# Design review: an antibody Fv against a Bacteroidota winged helix-turn-helix transcriptional regulator

Target sequence: MGGAIESLTERQVEILELIKENNKIAYREVAQRLEINNSAVQAHFDTLKEKDIIERIGDTRGYWKILKR

Starting Fv: VH: EVQLVESGGGLVQPKGSLKLSCAASGFTFSDEAMNWVRQAPGKGLEWVARIHAKIEGYVTYYADSVKDRFTISRDDSQSMLYLQMNNLKTEDTAMYYCVRHRFFYWGQGTSVTVSS VL: DIQMTQSPASLSASVGETVTITCRASGNIENRLAWFQQKQGKSPQLLVYNANNLVDGVPSRFSGSGSGTQYSLKINSLQPEDFGSYYCQHYKNTPLTFGGGTKLEIK

Structure prediction before any mutation:
């Protein structure tokens, strides 16, 4: 996995930075900070999950884990 | 290597129109939000417009100074960014830069002069 | 809309000196701030993003700091190639306003 972060868009890197600040950040807060709609936020998070960059730990009360490589 | 090459600048009279182009290469263009930024001669930088990437729905934003006169658009199949400028004013005279989202990559600029 | 107030507008300094340029935002920009260098006749180039992250390849004598509404760019031990114009810009939300610029000249 030694190059996965290098394939990310600049927007997706911003999302990782927001997760580092608050690993429980809600999609609505991401949407507000980045001025994109919730469906775009969800699509970005889905991409980050598909690339094994982040993982959801738990459910609604859980958090985002950034997967180290 | 990421490259952004602007074109379409020139001399135009007030109330005229001009369309700027930016050819992008070296990255997946459809994945990136894009901006236009301008600089009047001897003056500072001014953000003009933004268009979101495909996954973000291509939403557009404009500075108040250009709203309703300028239109940002893109053609992802050709990796092109555009700025349609209508009803031009002398204060629109500037170097216009094509800029990728976080302003890491700037083109060389294309010059627009609005003068009688 | 968030306005950026950059100071000073111009600055004369000698090679080897340390200088500081400041930007004040009219509202909290949450460290979503960039610093750019522009040499005469050239496009701007990014030096620092997110207030304090130095871009790869930028000399370590450049540093950014600040939070909230107050931000600074510091240049230690000025070199001849550092003279030019400097701009801050916030990107918290549109409009993505720039500071007015600082022209850094050799004394």
């Amino acid at each position: 996995m030694g190059g996965a972060i290098e394939s990310l868009t600049e927007r997706q890197v911003e999302i990782l930075e927001l997760i580092k600040e608050n690993n429980k950040i809600a999609y609505r807060e991401v949407a507000q900070r980045l001025e994109i709609n919730n469906s775009a936020v969800q699509a970005h998070f889905d991409t980050l999950k598909e690339k094994d960059i982040i993982e959801r730990i738990g459910d609604t009360r859980g958090y985002w884990k950034i997967l180290k490589r | 290597e990421v490259q952004l090459v602007e074109s379409g600048g020139g001399l135009v009279q007030p109330k005229g129109s001009l369309k700027l182009s930016c050819a992008a290469s070296g990255f997946t263009f459809s994945d990136e939000a894009m901006n236009w930024v301008r600089q009047a001669p001897g003056k500072g930088l001014e953000w003009v417009a933004r268009i979101h990437a495909k996954i973000e729905g291509y939403v557009t934003y404009y500075a108040d100074s250009v709203k309703d006169r300028f239109t940002i658009s893109r053609d992802d199949s050709q990796s092109m960014l555009y700025l349609q400028m209508n009803n031009l004013k002398t204060e629109d005279t500037a170097m216009y830069y094509c800029v990728r989202h976080r302003f890491f990559y700037w083109g060389q600029g294309t010059s627009v002069t609005v003068s009688s | 809309d968030i306005q950026m107030t950059q100071s000073p507008a111009s600055l004369s300094a000698s090679v080897g000196e340390t200088v500081t340029i400041t930007c004040r935002a009219s509202g909290n920009i949450e460290n979503r701030l960039a610093w750019f260098q522009q040499k005469q006749g050239k496009s701007p180039q990014l030096l620092v993003y997110n207030a304090n992250n130095l871009v790869d390849g930028v000399p370590s004598r450049f540093s950014g700091s600040g939070s909230g509404t107050q931000y600074s760019l510091k240049i230690n031990s000025l070199q001849p190639e550092d003279f030019g114009s400097y701009y801050c810009q916030h990107y918290k939300n549109t409009p993505l306003t720039f500071g007015g610029g600082t022209k850094l000249e050799i004394k």

The target is a winged helix-turn-helix transcriptional regulator from Bacteroidota, or possibly one domain of it. The site is largely helical and highly charged. One helix presents Glu10, Arg11, Glu14 and Glu17, a loop following Arg33 carries Glu35 and Ile36, and another helix offers Ala40, Ala43 and His44.

In the starting design, CDR-H3 lies against the acidic helix, CDR-H2 reaches from target Arg11 to His44, and CDR-L3 meets target Glu35. Numbering is sequential along each chain and follows no antibody scheme. All structures and binding effects described here are computed, and none is measured.

## 1. Light-chain N93K

Once light-chain N93K is introduced, the Fv becomes a tighter binder in the prediction. This CDR-L3 position only brushes target Glu35, whether it holds asparagine or lysine. Elsewhere, heavy-chain His101 gains packing against target Arg11. A positive charge may suit the acidic neighbourhood, but no new salt bridge appears to explain the gain. N93K is carried forward, and this candidate becomes the incumbent, the best design so far.

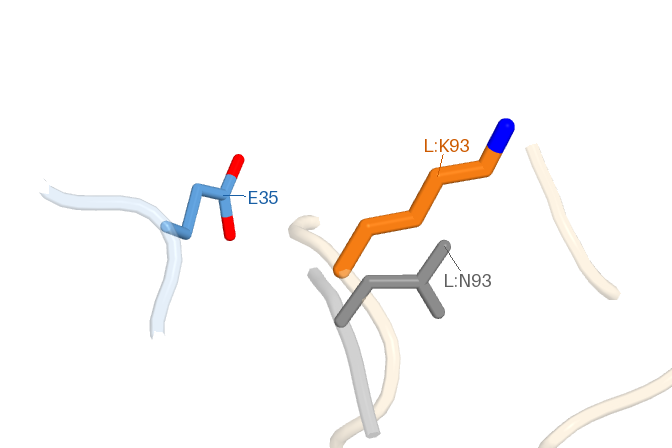
Light-chain N93K beside target Glu35, with the old side chain in gray, the new one in orange and the target in blue. Each close-up shows one of several predicted models, with close polar atoms joined by dashes; the text goes by what most predictions agree on, which may be fewer bonds.

## 2. Heavy-chain H101Q and R102Y, light-chain T94K

The mutant with heavy-chain H101Q and R102Y and light-chain T94K is expected to bind far less avidly than the incumbent. In CDR-H3, Gln101 still rests against target Glu10 and Arg11 but lacks the histidine's hydrogen bond to Glu14. Tyr102 hydrogen-bonds to target Arg11 and Glu14 while giving up the arginine's salt bridge to Glu17.

Light-chain Lys94 trades threonine's hydrogen bonds and packing with target Glu35 for a salt bridge. Hydrogen bonds from heavy-chain Tyr61 to target Glu35 and from light-chain Asn50 to target Glu17 also disappear. The new polar contacts apparently do not make up for the old network, and the candidate is dropped.

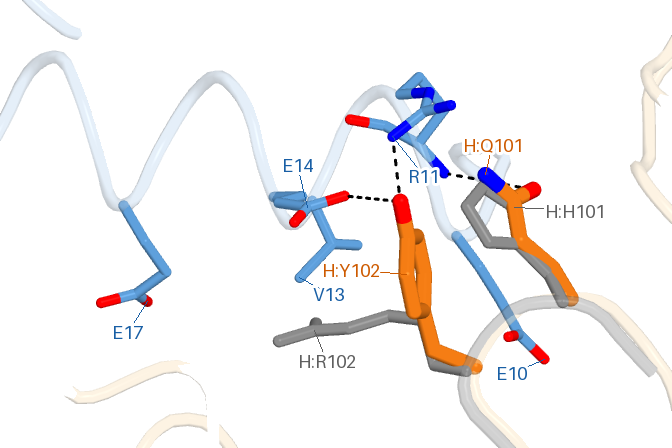
Heavy-chain R102Y and H101Q with target Glu10, Arg11, Glu14 and Glu17.

## 3. Heavy-chain E32G and R50W, light-chain T94K

For the variant with heavy-chain E32G and R50W and light-chain T94K, predicted affinity is lower than the incumbent's. In CDR-H1, Gly32 removes a like charge near target Glu10, but also the packing against Thr9 and Glu10 and a hydrogen bond to the Glu10 backbone. In CDR-H2, Trp50 removes a like charge near target Arg11 and hardly engages that residue.

Light-chain Lys94 again forms a salt bridge to target Glu35, this time keeping the backbone hydrogen bond, while heavy-chain Arg102 loses its backbone hydrogen bond to target Glu10. The lost contacts may outweigh the relief from repulsion. The incumbent stays.

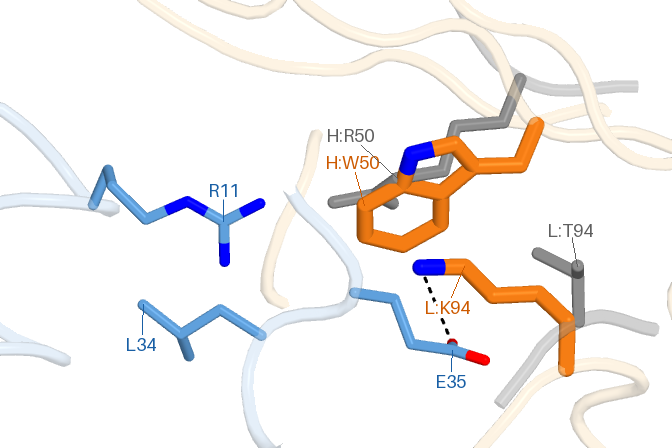
Light-chain T94K and heavy-chain R50W with target Arg11, Leu34 and Glu35.

## 4. Heavy-chain D31E, H52F and I55V

Together, heavy-chain D31E, H52F and I55V are predicted to be strongly affinity-reducing. In the incumbent, Asp31 lies against target Thr9, His52 skims target Arg11, Glu35 and Ile36, and Ile55 sits on target Ala43 and His44. The mutations lengthen the acid, enlarge the ring and shorten the aliphatic side chain. The candidate cannot be placed reliably on the target, so no new contacts explain the loss, and it is set aside.

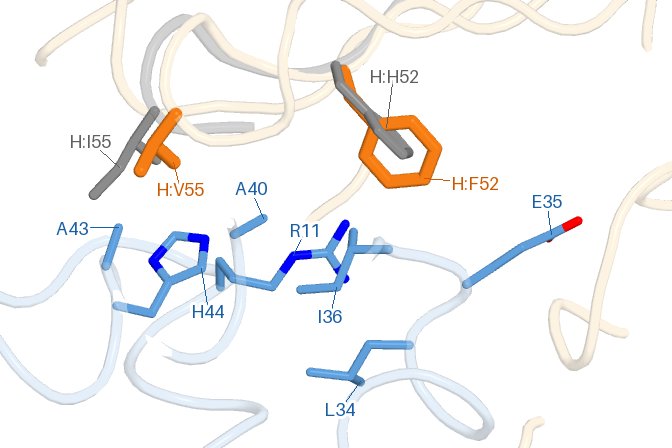
Heavy-chain I55V and H52F, laid onto the earlier design's pose, with target Arg11, Glu35, Ile36, Ala43 and His44.

## 5. Heavy-chain H52F

With heavy-chain H52F alone, the Fv is predicted to become a much weaker binder. Phenylalanine replaces a polar CDR-H2 ring that makes only glancing contact with the target, and the binding geometry becomes uncertain. This mutation is therefore enough to cause a large loss in the present background, although the histidine's faint contacts do not say why. The incumbent keeps His52.

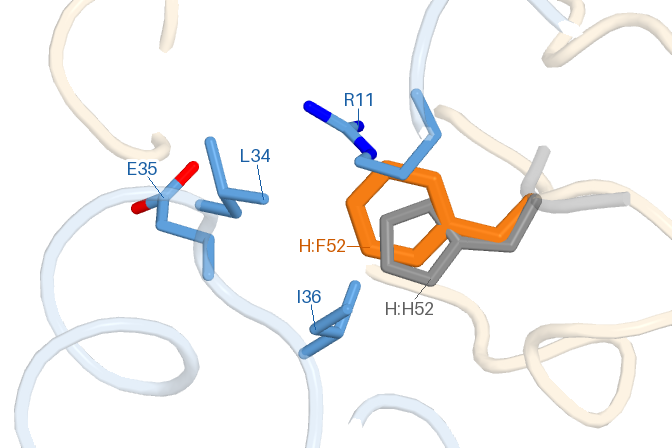
Heavy-chain H52F with target Arg11, Leu34, Glu35 and Ile36.

## 6. Heavy-chain H101R and R102G, light-chain N50E

The mutant carrying heavy-chain H101R and R102G and light-chain N50E is expected to bind far less avidly than the incumbent, and it yields no dependable model of the complex. Glycine removes the heavy-chain Arg102 side chain that pairs with target Glu17, and the light-chain asparagine that hydrogen-bonds to the same glutamate becomes an acid. Repulsion plausibly replaces attraction there. An arginine at heavy-chain 101 does not rescue the combination, and nothing is carried forward.

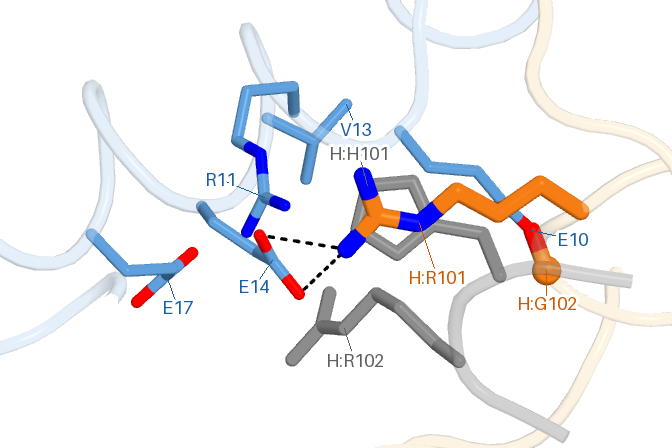
Heavy-chain H101R and R102G with target Glu10, Arg11, Glu14 and Glu17.

## 7. Heavy-chain D31N, I55M and R102H

Computed affinity for the heavy-chain D31N, I55M and R102H variant is lower than the incumbent's. Asn31 preserves the contact with target Thr9, as Met55 does with target Ala43 and His44. His102 keeps the backbone hydrogen bond to target Glu10 and the contact with Glu14, but loses the Glu10 packing and the Glu17 salt bridge. The shorter, mostly neutral histidine is the likeliest cause, though it is not tested alone. The incumbent stands.

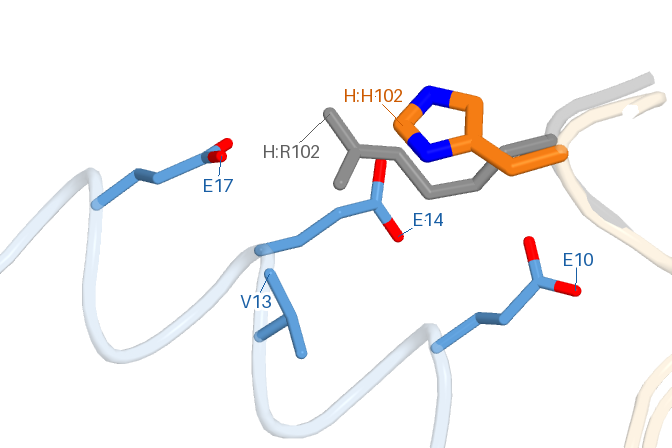
Heavy-chain R102H with target Glu10, Val13, Glu14 and Glu17.

## 8. Heavy-chain I55F and R102E, light-chain Y49P

The combination of heavy-chain I55F and R102E with light-chain Y49P is modelled as strongly affinity-reducing. No trustworthy arrangement of the complex emerges, so any explanation rests on the old contacts. Heavy-chain Glu102 would put an acid among target Glu10, Glu14 and Glu17, and Phe55 would add bulk against target Ala43 and His44. Light-chain Tyr49 only grazes target Glu17, but proline could distort the framework beside CDR-L2. All three mutations are discarded.

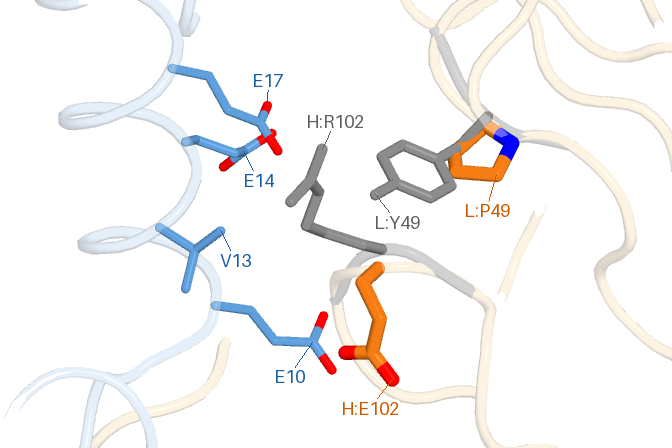
Heavy-chain R102E and light-chain Y49P, laid onto the earlier design's pose, with target Glu10, Val13, Glu14 and Glu17.

## 9. Heavy-chain H52R, I55H and H101K

Once heavy-chain H52R, I55H and H101K are introduced, predicted binding becomes far weaker, and the Fv has no well-defined position on the target. The mutations replace the nonpolar contact with target Ala43 and His44, remove the ring that hydrogen-bonds to target Glu14, and add positive charges at two positions near target Arg11. Repulsion from that arginine may contribute, since the site is not uniformly acidic. The incumbent is unchanged.

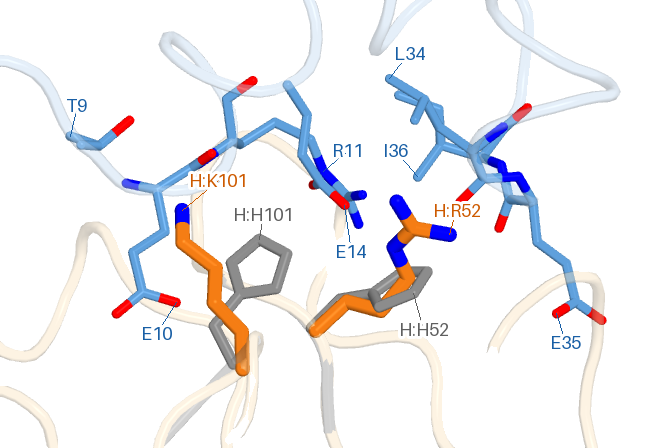
Heavy-chain H101K and H52R, laid onto the earlier design's pose, with target Glu10, Arg11, Glu14, Glu35 and Ile36.

## 10. Heavy-chain R102K and F104R, light-chain N50Y

The mutant with heavy-chain R102K and F104R and light-chain N50Y is expected to bind about as well as the incumbent. Heavy-chain Lys102 reproduces the arginine's contacts, including the salt bridge to target Glu17, which suggests that either long cation can serve. Heavy-chain position 104 remains at the fringe of target Glu10.

In CDR-L2, Tyr50 exchanges the hydrogen bond to target Glu17 for one to Glu21 and lies against both. Heavy-chain Ile55 loses contact with target His44. Gains and losses seem to balance, and the incumbent is retained.

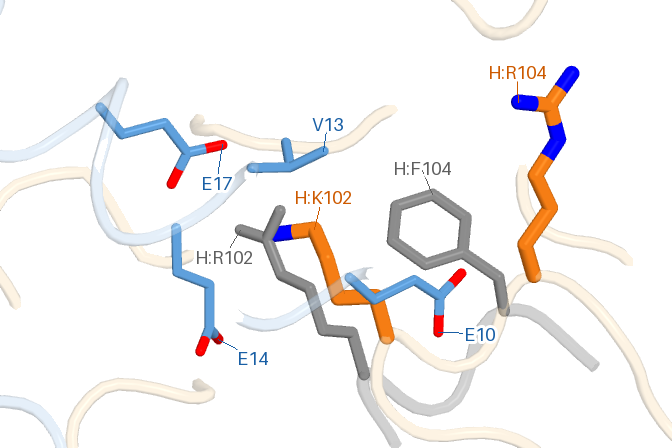
Heavy-chain R102K and F104R with target Glu10, Val13, Glu14 and Glu17.

## 11. Heavy-chain H52N, R102L and F104D

The heavy-chain H52N, R102L and F104D variant has lower predicted affinity than the incumbent. Asn52 touches the target as lightly as histidine does. Leu102 retains the backbone hydrogen bond to target Glu10 and the packing against Glu10 and Glu14, but cannot pair with Glu17. Asp104 brings a negative charge close to target Glu10. Both CDR-H3 mutations plausibly worsen the charge match with the acidic helix, and the candidate is dropped.

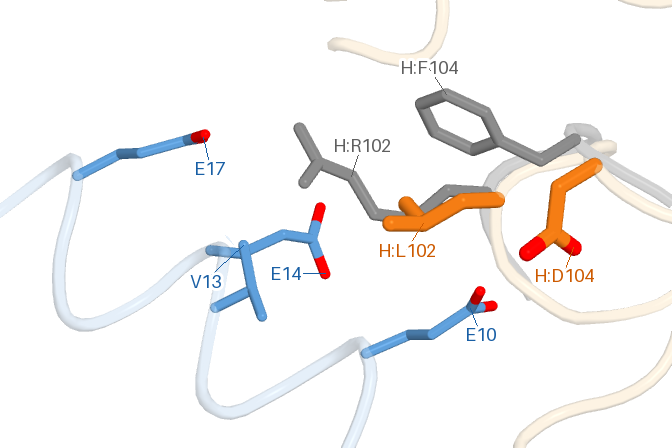
Heavy-chain R102L and F104D with target Glu10, Val13, Glu14 and Glu17.

## 12. Light-chain E30D

Light-chain E30D is predicted to be strongly affinity-reducing. This CDR-L1 glutamate forms a salt bridge with target Arg33 in the starting design, but scarcely reaches it in the incumbent. Aspartate keeps the charge on a side chain one methylene shorter, yet the complex can no longer be modelled with confidence. So faint a contact does not explain so large a loss. The incumbent keeps Glu30.

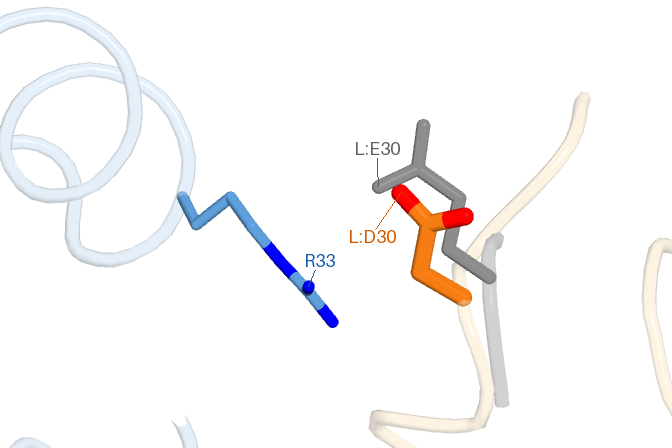
Light-chain E30D, laid onto the earlier design's pose, with target Arg33.

## 13. Heavy-chain E56W

With heavy-chain E56W, the Fv becomes a far weaker binder in the prediction. Glu56 of CDR-H2 forms a salt bridge with target Arg11, hydrogen-bonds to His44, and nestles against both as well as Ile36 and Ala40. Tryptophan is bulky and uncharged, and the candidate finds no reliable placement. This single mutation suggests that the glutamate's charge, size or both matter, and Glu56 stays.

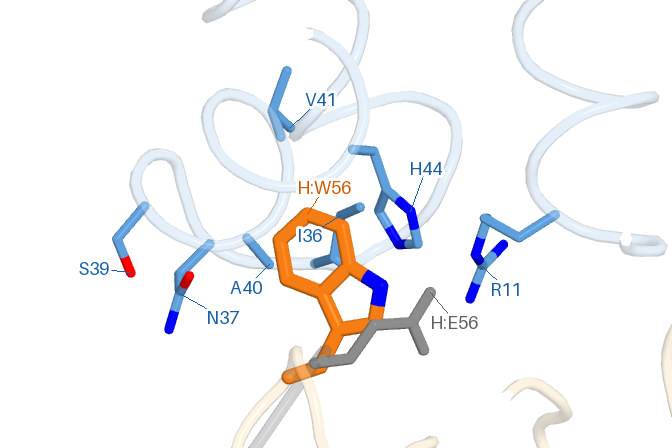
Heavy-chain E56W, laid onto the earlier design's pose, with target Arg11, Ile36, Ala40 and His44.

## 14. Heavy-chain H52F and H101Y, light-chain E30D

The mutant with heavy-chain H52F and H101Y and light-chain E30D is expected to bind more avidly than the incumbent. Heavy-chain Tyr101 keeps the histidine's contacts and adds packing against target Glu14 and a hydrogen bond to Arg11. Its hydroxyl can both donate and accept, which suits a neighbouring acid and base. Heavy-chain Phe52 settles against target Glu35 and Ile36, and heavy-chain Arg50 no longer sits close to target Arg11. Light-chain Asp30 makes no lasting contact.

H52F and E30D each cause a large predicted loss alone. Tyr101 is thus a plausible source of the gain, but it is not isolated, and the mutations may depend on one another. All three pass into the new incumbent.

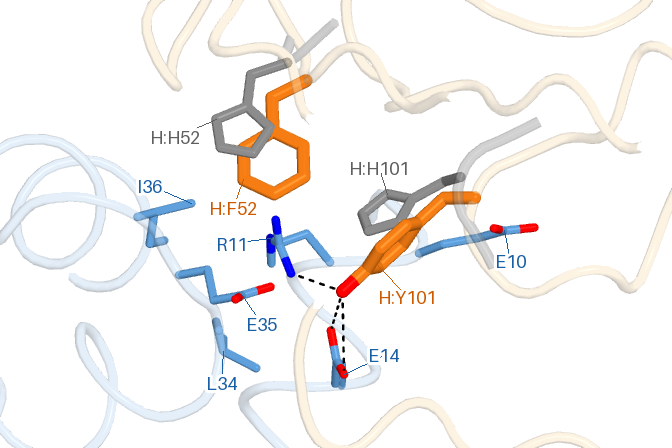
Heavy-chain H101Y and H52F with target Glu10, Arg11, Glu14, Glu35 and Ile36.

## 15. Heavy-chain F52G, light-chain K92L and T94S

For the variant with heavy-chain F52G and light-chain K92L and T94S, computed affinity is higher than the incumbent's. Heavy-chain Gly52 gives up the packing against target Glu35 and Ile36, while heavy-chain Arg50 gains a salt bridge to Glu35. Removing the ring may make room for that pairing, although it also returns Arg50 to the vicinity of target Arg11.

On the light chain, Ser94 keeps threonine's hydrogen bonds to target Glu35 without its packing, Leu92 is as marginal to target Arg33 as the lysine, and Asp30 comes near the like charge of target Glu21. The new salt bridge may outweigh these costs, but no single mutation can be credited. All three are carried forward.

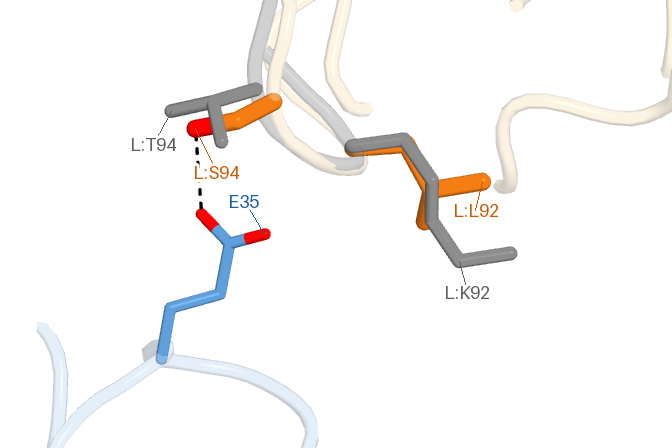
Light-chain T94S and K92L with target Glu35.

## The resulting design

Candidate 15 is the best design overall, with a confidently modelled interface and predicted binding far better than the start. It carries heavy-chain H52G and H101Y and light-chain E30D, K92L, N93K and T94S. In its final model, light-chain Asp30 and Arg32 form salt bridges with target Arg33 and Glu21, respectively.

Final Fv: VH: EVQLVESGGGLVQPKGSLKLSCAASGFTFSDEAMNWVRQAPGKGLEWVARIGAKIEGYVTYYADSVKDRFTISRDDSQSMLYLQMNNLKTEDTAMYYCVRYRFFYWGQGTSVTVSS VL: DIQMTQSPASLSASVGETVTITCRASGNIDNRLAWFQQKQGKSPQLLVYNANNLVDGVPSRFSGSGSGTQYSLKINSLQPEDFGSYYCQHYLKSPLTFGGGTKLEIK

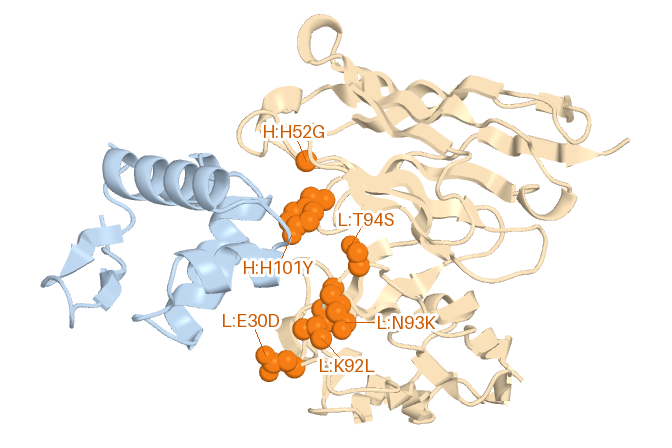
The whole final complex, with the target in pale blue, the binder in pale orange and side chains that differ from the start as orange spheres.

## What this target wants from a binder

Along the acidic helix, the predictions favor long cations flanking a hydrogen-bonding ring. Heavy-chain Arg100 pairs with target Glu10, heavy-chain Tyr101 links target Arg11 and Glu14, and arginine or lysine at heavy-chain 102 reaches target Glu17. Every candidate without that last cation fares worse, though each also carries other mutations.

In CDR-H2, the predictions favor Glu56 between target Arg11 and His44, with nonpolar Ile55 against target Ala43 and His44. Target Glu35 is best served by a salt bridge from heavy-chain Arg50, a hydrogen bond to its backbone from heavy-chain Tyr61, and a small hydroxyl side chain at light-chain 94. Heavy-chain 52 needs no side chain in that setting.

The predictions argue against new acids facing target Glu10, Glu14 and Glu17, and against tryptophan at heavy-chain 56. More tentatively, they disfavor cations at heavy-chain 52 and 101, near target Arg11, and lysine at light-chain 94. Mutations at heavy-chain 52 and light-chain 30 are best judged in combination, because a predicted loss alone does not rule out a place in a better design.